# Nanobody swaps against glycine cleavage system H protein

A lysine in an exposed loop, the one that carries the lipoyl group of glycine cleavage system H protein, marks the edge of this binding site. The binder is a nanobody, and numbering runs sequentially along each chain rather than by an antibody scheme.

Target sequence: MKFTEEHEWLRAEDDVIVVGITEHATTQLGDIVFVELPEVGTTVVKDEEIVVIESVKAASDIMAPIDGEIVEVNTALTDNPGLANDDAIGDGWFFKIKPSDPSQMDGLMDEAAYNKLIS

Starting nanobody: QVQLQESGGGLVQAGGSLRLSCAASGSTSRIYRMGWYRQAPGKQRELLASIISSGRTKYADSVKDRFTISRDNAKNTVYLQINSLKPEDTAVYYCNSRARVDGIITEEYWGQGTQVTVSS

Predicted complex (target, then binder):
Amino acid sequence: MKFTEEHEWLRAEDDVIVVGITEHATTQLGDIVFVELPEVGTTVVKDEEIVVIESVKAASDIMAPIDGEIVEVNTALTDNPGLANDDAIGDGWFFKIKPSDPSQMDGLMDEAAYNKLIS
Amino acid sequence: QVQLQESGGGLVQAGGSLRLSCAASGSTSRIYRMGWYRQAPGKQRELLASIISSGRTKYADSVKDRFTISRDNAKNTVYLQINSLKPEDTAVYYCNSRARVDGIITEEYWGQGTQVTVSS
């Protein structure tokens, strides 16, 4: 499992990467009330904003952690945005991306490095 | 935290060109995206062009052959070159920036806008 300094988590599943935000990130945001997900089939580049999150106290753009194509989005978040709070690293995932350059994963933090970042 | 100042608007004849400028000040090191929008009377504000930290640009289909966004990092300024102007390009043009402000939290900042009027 890999992490970004922007508090995204990345989990490899076959040839795609599942992406969400950490429990630390959901604590910073508070209760999430709206999530706007990208369109399936969209090609994105690293650091391009692709998800909009609104909470009761804040807003956040979530950027693409790597280059690739969006192949799936979690439509449960459209109906139940609080799922992102309730199960951030599980069912609260945001999107799946097929990497155009899988080696971009090598530049991301492991869990130990991320735990040092947020401590 | 971020202030934006647009300039370069004005009255121009159809077929003409203008170069819009947007100078950013304040906490500019946390800016991850700058962009240009426009709003004609009675219309929704529409995104025209954006540029992200890596330099990747994006354009609305309606303007992609006529408009060019660019950035001067030394001056914290973005530009919009707007060519082959048509009367339907008449609008207030707004600079926009998005920046990280605290952890995962981001904010959006707007300039006051600059009027572009294209006469036939």

That lysine, the target's Lys57, leads into a strand running from Ala58 to Met63. Nearby lie a helical patch at His24, Ala25, Gln28 and Leu29, and the acidic loop residues Glu6, Glu48 and Glu49. All structures and binding effects here come from prediction, not from laboratory experiments. Each design is built on and compared with the parent, the best design so far.

## R33G + R56S

The calculation is indifferent to this pair, so the parent stays. In CDR1, Gly33 gives up arginine's salt bridge to the target's Glu49, while in CDR2, Ser56 only grazes the target's Val45. New contacts may compensate, including the binder's Tyr32 against Glu49 and a hydrogen bond from its Arg100 to the target's Ser60.

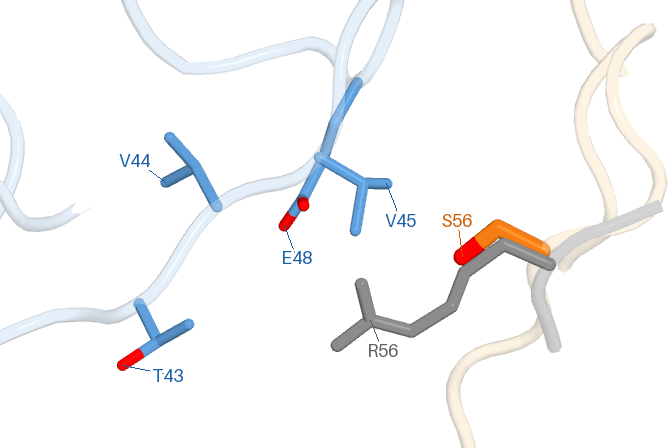
R56S near the target's Val45 and Glu48, with the old side chain gray, the new one orange and target residues blue. These views use one predicted model apiece and draw its polar contacts as dashes; some don't hold up in repeat predictions, and the text doesn't count them.

## R98K + I104F

These CDR3 swaps are favored by the calculation and form the new parent. Lys98 keeps arginine's salt bridges to the target's Glu49 and Asp61. Phe104 retains Ala25 and Leu29 on the target helix and reaches Glu6 and His7, though it loses Ile21 and Gln28. The binder's Arg30 also pairs with Glu6. A broad ring may cover this patch better, but neither swap is tested alone.

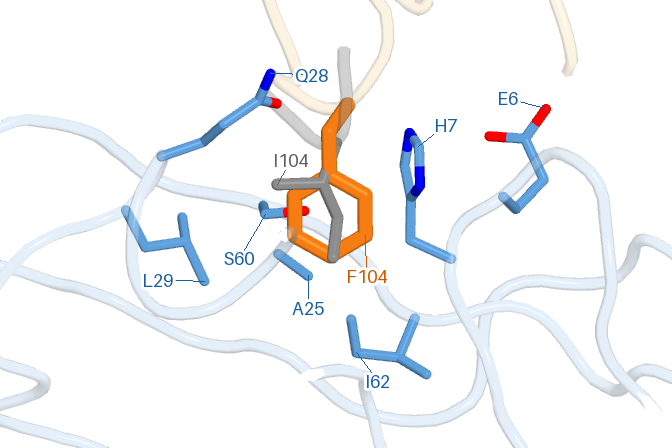
I104F among the target's Glu6, His7, Ala25, Gln28 and Leu29.

## Y32H + T106L

The calculation strongly disfavors this design, which has no reliable pose. In the parent, Tyr32 lies across the target's Glu49, Asp61 and Met63, and CDR3's Thr106 hydrogen-bonds to the target backbone at Ala59 and Asp61. Histidine offers a smaller, more polar ring and leucine lacks a hydroxyl, so either could be responsible.

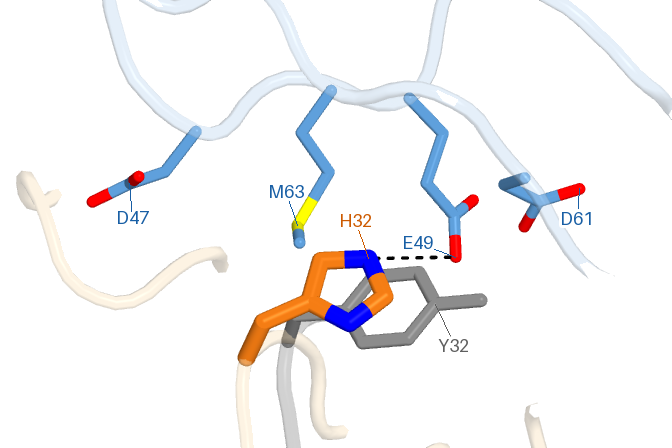
Y32H beside the target's Glu49, Asp61 and Met63.

## R100E

This charge reversal in CDR3 is disfavored by the calculation. Arg100 forms a salt bridge with the target's Glu6 and hydrogen bonds with Ser60 and the Asp61 backbone. Glu100 instead touches Met63 and puts a negative charge near Glu6, which also loses its bridge to the binder's Arg30. Repulsion and lost bonds probably both contribute.

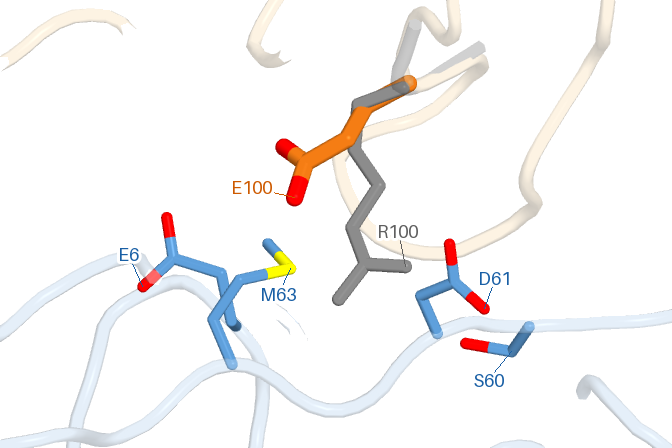
R100E with the target's Glu6, Ser60, Asp61 and Met63.

## R33G + T106I

Together these are heavily disfavored, and the calculation cannot place the binder confidently. The parent's Arg33 bridges to the target's Glu48 and Glu49. Isoleucine keeps threonine's branched shape but puts extra carbon in place of its hydroxyl beside the target strand. Gly33 was tolerated earlier, which casts suspicion on Ile106, although the background differs.

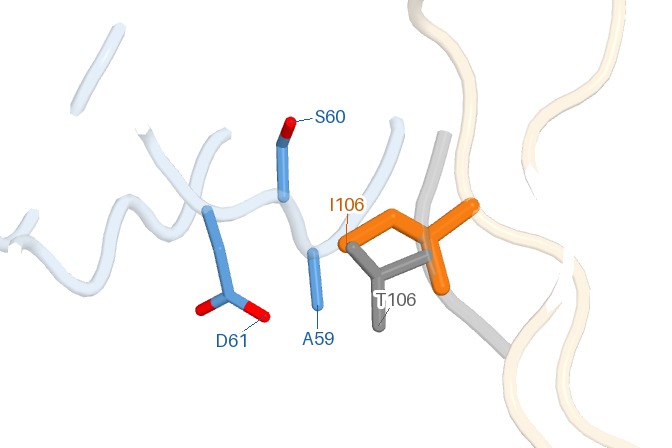
T106I beside the target's Ala59, Ser60 and Asp61.

## Y32F + I105F

The calculation favors this pair, and both swaps carry forward. Phe32 loses tyrosine's hydrogen bond to the target's Asp61 but keeps its packing. In CDR3, Ile105 touches only the target's Ala58, whereas Phe105 also reaches Leu29 and Lys57. Asp61 gains a hydrogen bond from the binder's Thr106 and loses its bridge to Lys98. Wider packing is a plausible benefit, but the credit cannot be divided.

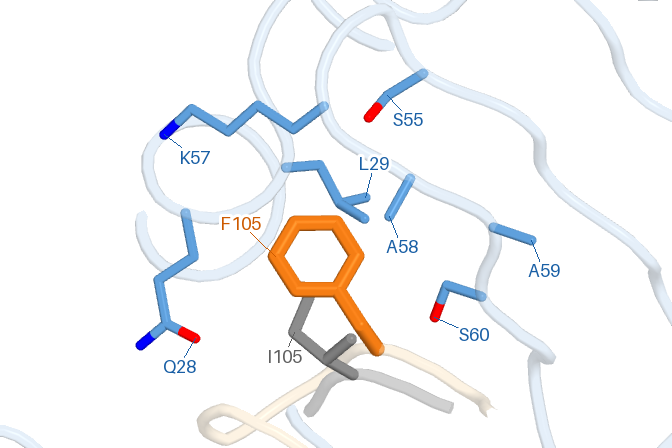
I105F near the target's Leu29, Lys57 and Ala58.

## R100H

Histidine here is strongly disfavored by the calculation. It still hydrogen-bonds to the target's Glu6 and Asp61 backbone, but the salt bridge and the Ser60 bond disappear, as does the bridge from the binder's Arg33 to Glu48. A short, mostly neutral ring seems a poor substitute for arginine's reach and charge.

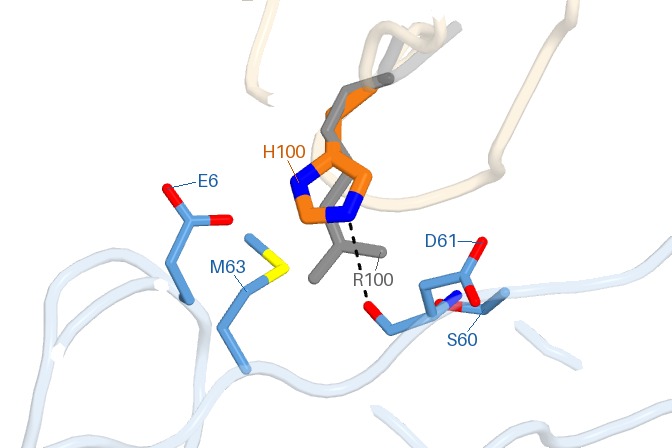
R100H among the target's Glu6, Ser60, Asp61 and Met63.

## R33V + F104P

The calculation disfavors this combination by a wide margin. Val33 makes no lasting contact, leaving the target's Glu48 and Glu49 without Arg33's bridges. Pro104 still meets the target helix and keeps the backbone bond to Ser60, but no longer reaches Glu6 or His7. Both charge pairing and aromatic surface are lost, so the cause remains open.

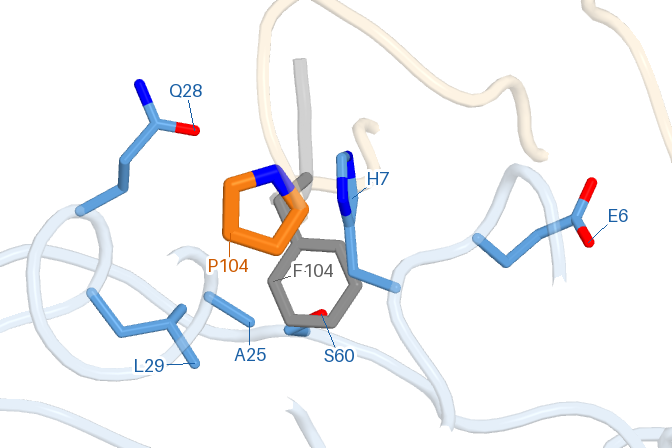
F104P with the target's Glu6, His7, Ala25, Leu29 and Ser60.

## F105M + T106G

This design is sharply disfavored by the calculation, and its pose is uncertain. Methionine replaces the ring resting on the target's Leu29, Lys57 and Ala58, and glycine removes the side chain lying against Ser60 and Asp61. Added flexibility may unsettle the pairing of CDR3 with the target strand.

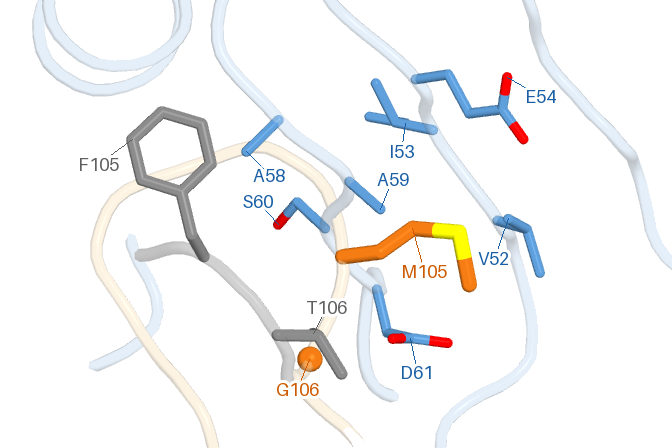
F105M + T106G laid onto the parent's pose, near the target's Ala58, Ala59, Ser60 and Asp61.

## K98R + F105S

The calculation strongly disfavors these swaps and finds no trustworthy pose. Arginine could in principle keep Lys98's bridge to the target's Glu49, as it does in the starting design. The likelier problem is Ser105, too small and polar to replace a ring against the target's Leu29 and Lys57, though it is not isolated.

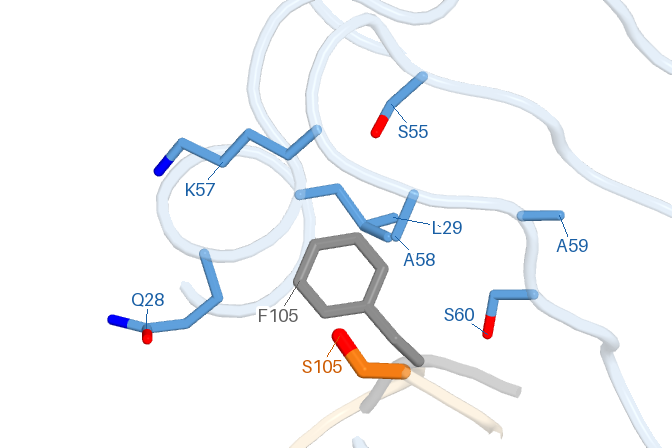
F105S beside the target's Leu29, Lys57 and Ala58.

## F105Y

Tyrosine is favored by the calculation and enters the parent. It keeps the packing on the target's Leu29, Lys57 and Ala58 and adds a hydrogen bond to the Gln28 backbone. The binder's neighboring Phe104 also gains the target's His24 and Gln28. The hydroxyl may help seat both rings against the helix.

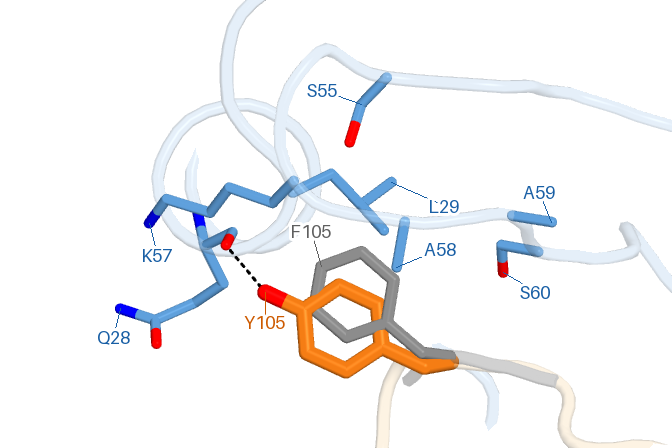
F105Y with the target's Gln28, Leu29, Lys57 and Ala58.

## S54A + Y105F

This pair is neither favored nor disfavored by the calculation, and the parent keeps Ser54 and Tyr105. Position 54 in CDR2 only brushes the target's Val45 with either residue. Phe105 loses the bond to the target's Gln28 but packs as before. Either alanine compensates in a way the contacts do not show, or the hydroxyl's advantage is modest.

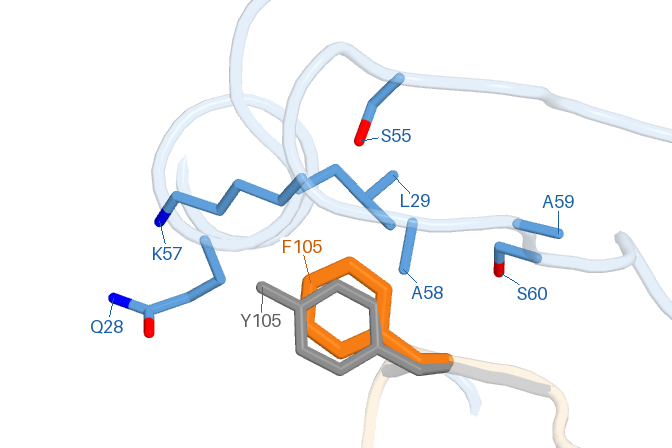
Y105F near the target's Gln28, Leu29, Lys57 and Ala58.

## F32H

On its own, this swap is heavily disfavored by the calculation. His32 gains a hydrogen bond to the target's Glu49 and still touches Met63, but loses Asp61. The binder's Thr106 also stops packing on Asp61, and its Arg33 releases Glu48. Since tyrosine and phenylalanine both serve here, a six-membered ring's coverage appears to matter more than a hydrogen bond.

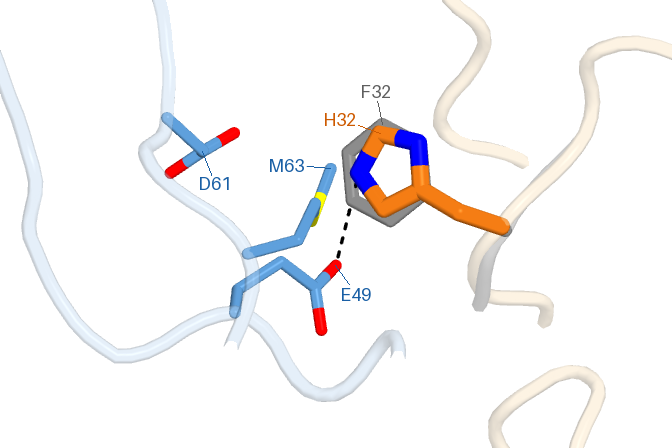
F32H against the target's Glu49, Asp61 and Met63.

## R30Y + F104S

The calculation strongly disfavors the pair and leaves the binder's placement unresolved. Tyr30 in CDR1 cannot form arginine's salt bridge with the target's Glu6. Ser104 removes the ring spanning the target's His7, His24, Ala25, Gln28 and Leu29. Losing that broad packing looks costly, but the two effects cannot be separated.

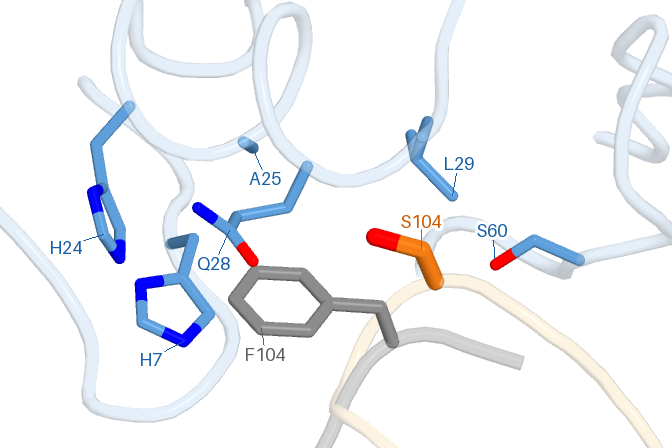
F104S laid onto the parent's pose, among the target's His7, His24, Ala25, Gln28 and Leu29.

## R100L

Leucine is markedly disfavored by the calculation, falling far behind the parent. It touches the target's Met63 but makes none of arginine's polar bonds to Glu6, Ser60 and Asp61, and the binder's Arg33 again loses Glu48. Glutamate, histidine and leucine all reach Met63 and all fare worse, suggesting that this packing cannot replace a long, positive hydrogen-bond donor.

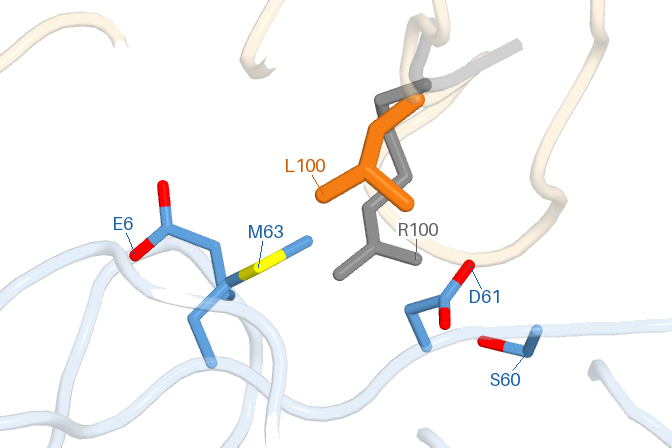
R100L beside the target's Glu6, Ser60, Asp61 and Met63.

## I52S

The calculation disfavors this CDR2 swap. Ile52 rests against the target's Glu48, while serine makes only glancing contact. The binder's Arg33 and Lys58 both lose their bridges to Glu48, although Lys98 regains one to Asp61. Isoleucine's bulk may hold the glutamate where its positive partners can reach it.

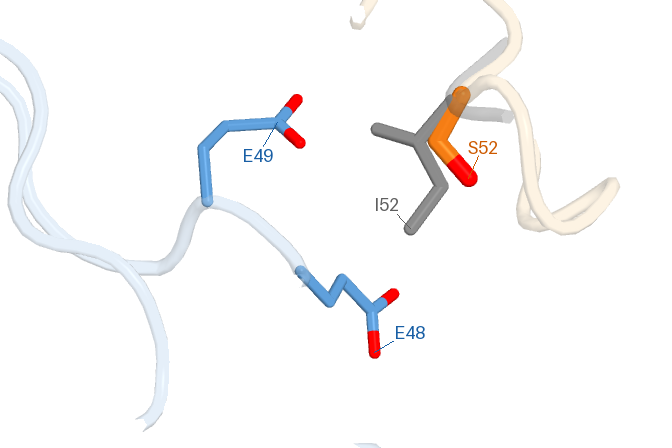
I52S near the target's Glu48 and Glu49, with the old binder laid onto the new pose.

## K58R + T106D

These swaps are strongly disfavored by the calculation. In CDR2, Arg58 preserves lysine's bridge to the target's Glu48, though the binder's Arg33 loses its own. Asp106 keeps the bonds to the target backbone but replaces threonine's hydrogen bond to the Asp61 side chain with a like charge. That repulsion is the more likely cause, without being isolated.

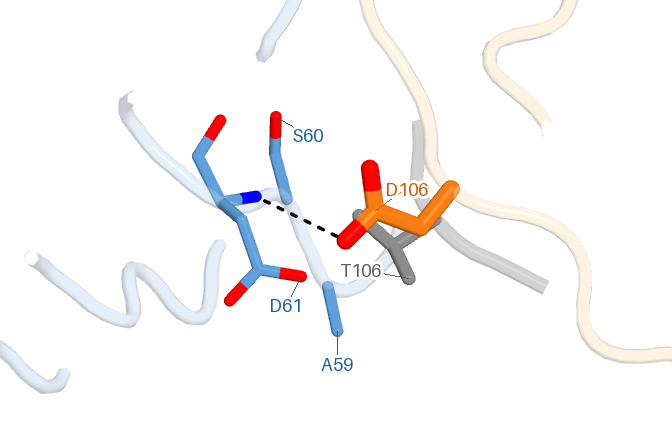
T106D against the target's Ala59, Ser60 and Asp61.

## The combined swaps: Y32F + R98K + I104F + I105Y

The best design overall is the parent produced by F105Y. The calculation strongly favors it over the start, with moderate confidence in the predicted interface.

Final nanobody: QVQLQESGGGLVQAGGSLRLSCAASGSTSRIFRMGWYRQAPGKQRELLASIISSGRTKYADSVKDRFTISRDNAKNTVYLQINSLKPEDTAVYYCNSKARVDGFYTEEYWGQGTQVTVSS

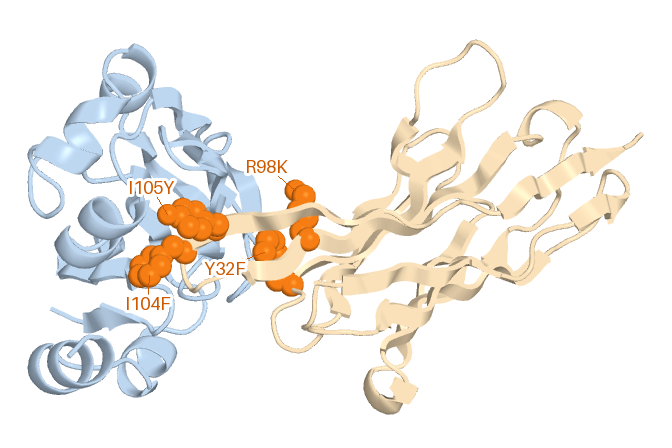
The final complex, with the target pale blue, the binder pale orange and side chains that differ from the start as orange spheres.

## What the target wants

The predictions favor a CDR3 that pairs with the target strand from Ala59 to Asp61 and presents aromatic rings to the helix. Binder position 104 suits phenylalanine, covering the target's His7 and the patch from His24 to Leu29. Position 105 suits tyrosine or phenylalanine against Leu29, Lys57 and Ala58. Threonine is worth keeping at 106: every design replacing it is strongly disfavored, although each carries a second swap.

Around the target's acidic residues, the predictions favor positive side chains. The clearest case is the binder's Arg100, linking Glu6, Ser60 and Asp61. The binder's Arg30, Arg33, Arg56, Lys58 and Lys98 add salt bridges whose individual value is less certain, since Arg33 and Arg56 could be removed together from the start with little change. Nonpolar support also counts, from a six-membered ring at binder position 32 over the target's Asp61 and Met63, and from Ile52 against Glu48.

The predictions argue against negative charge near the target's Glu6 or Asp61, histidine at binder positions 32 and 100, leucine at 100 and serine at 52. Small side chains at 104 or 105 also look risky, on the evidence of paired swaps.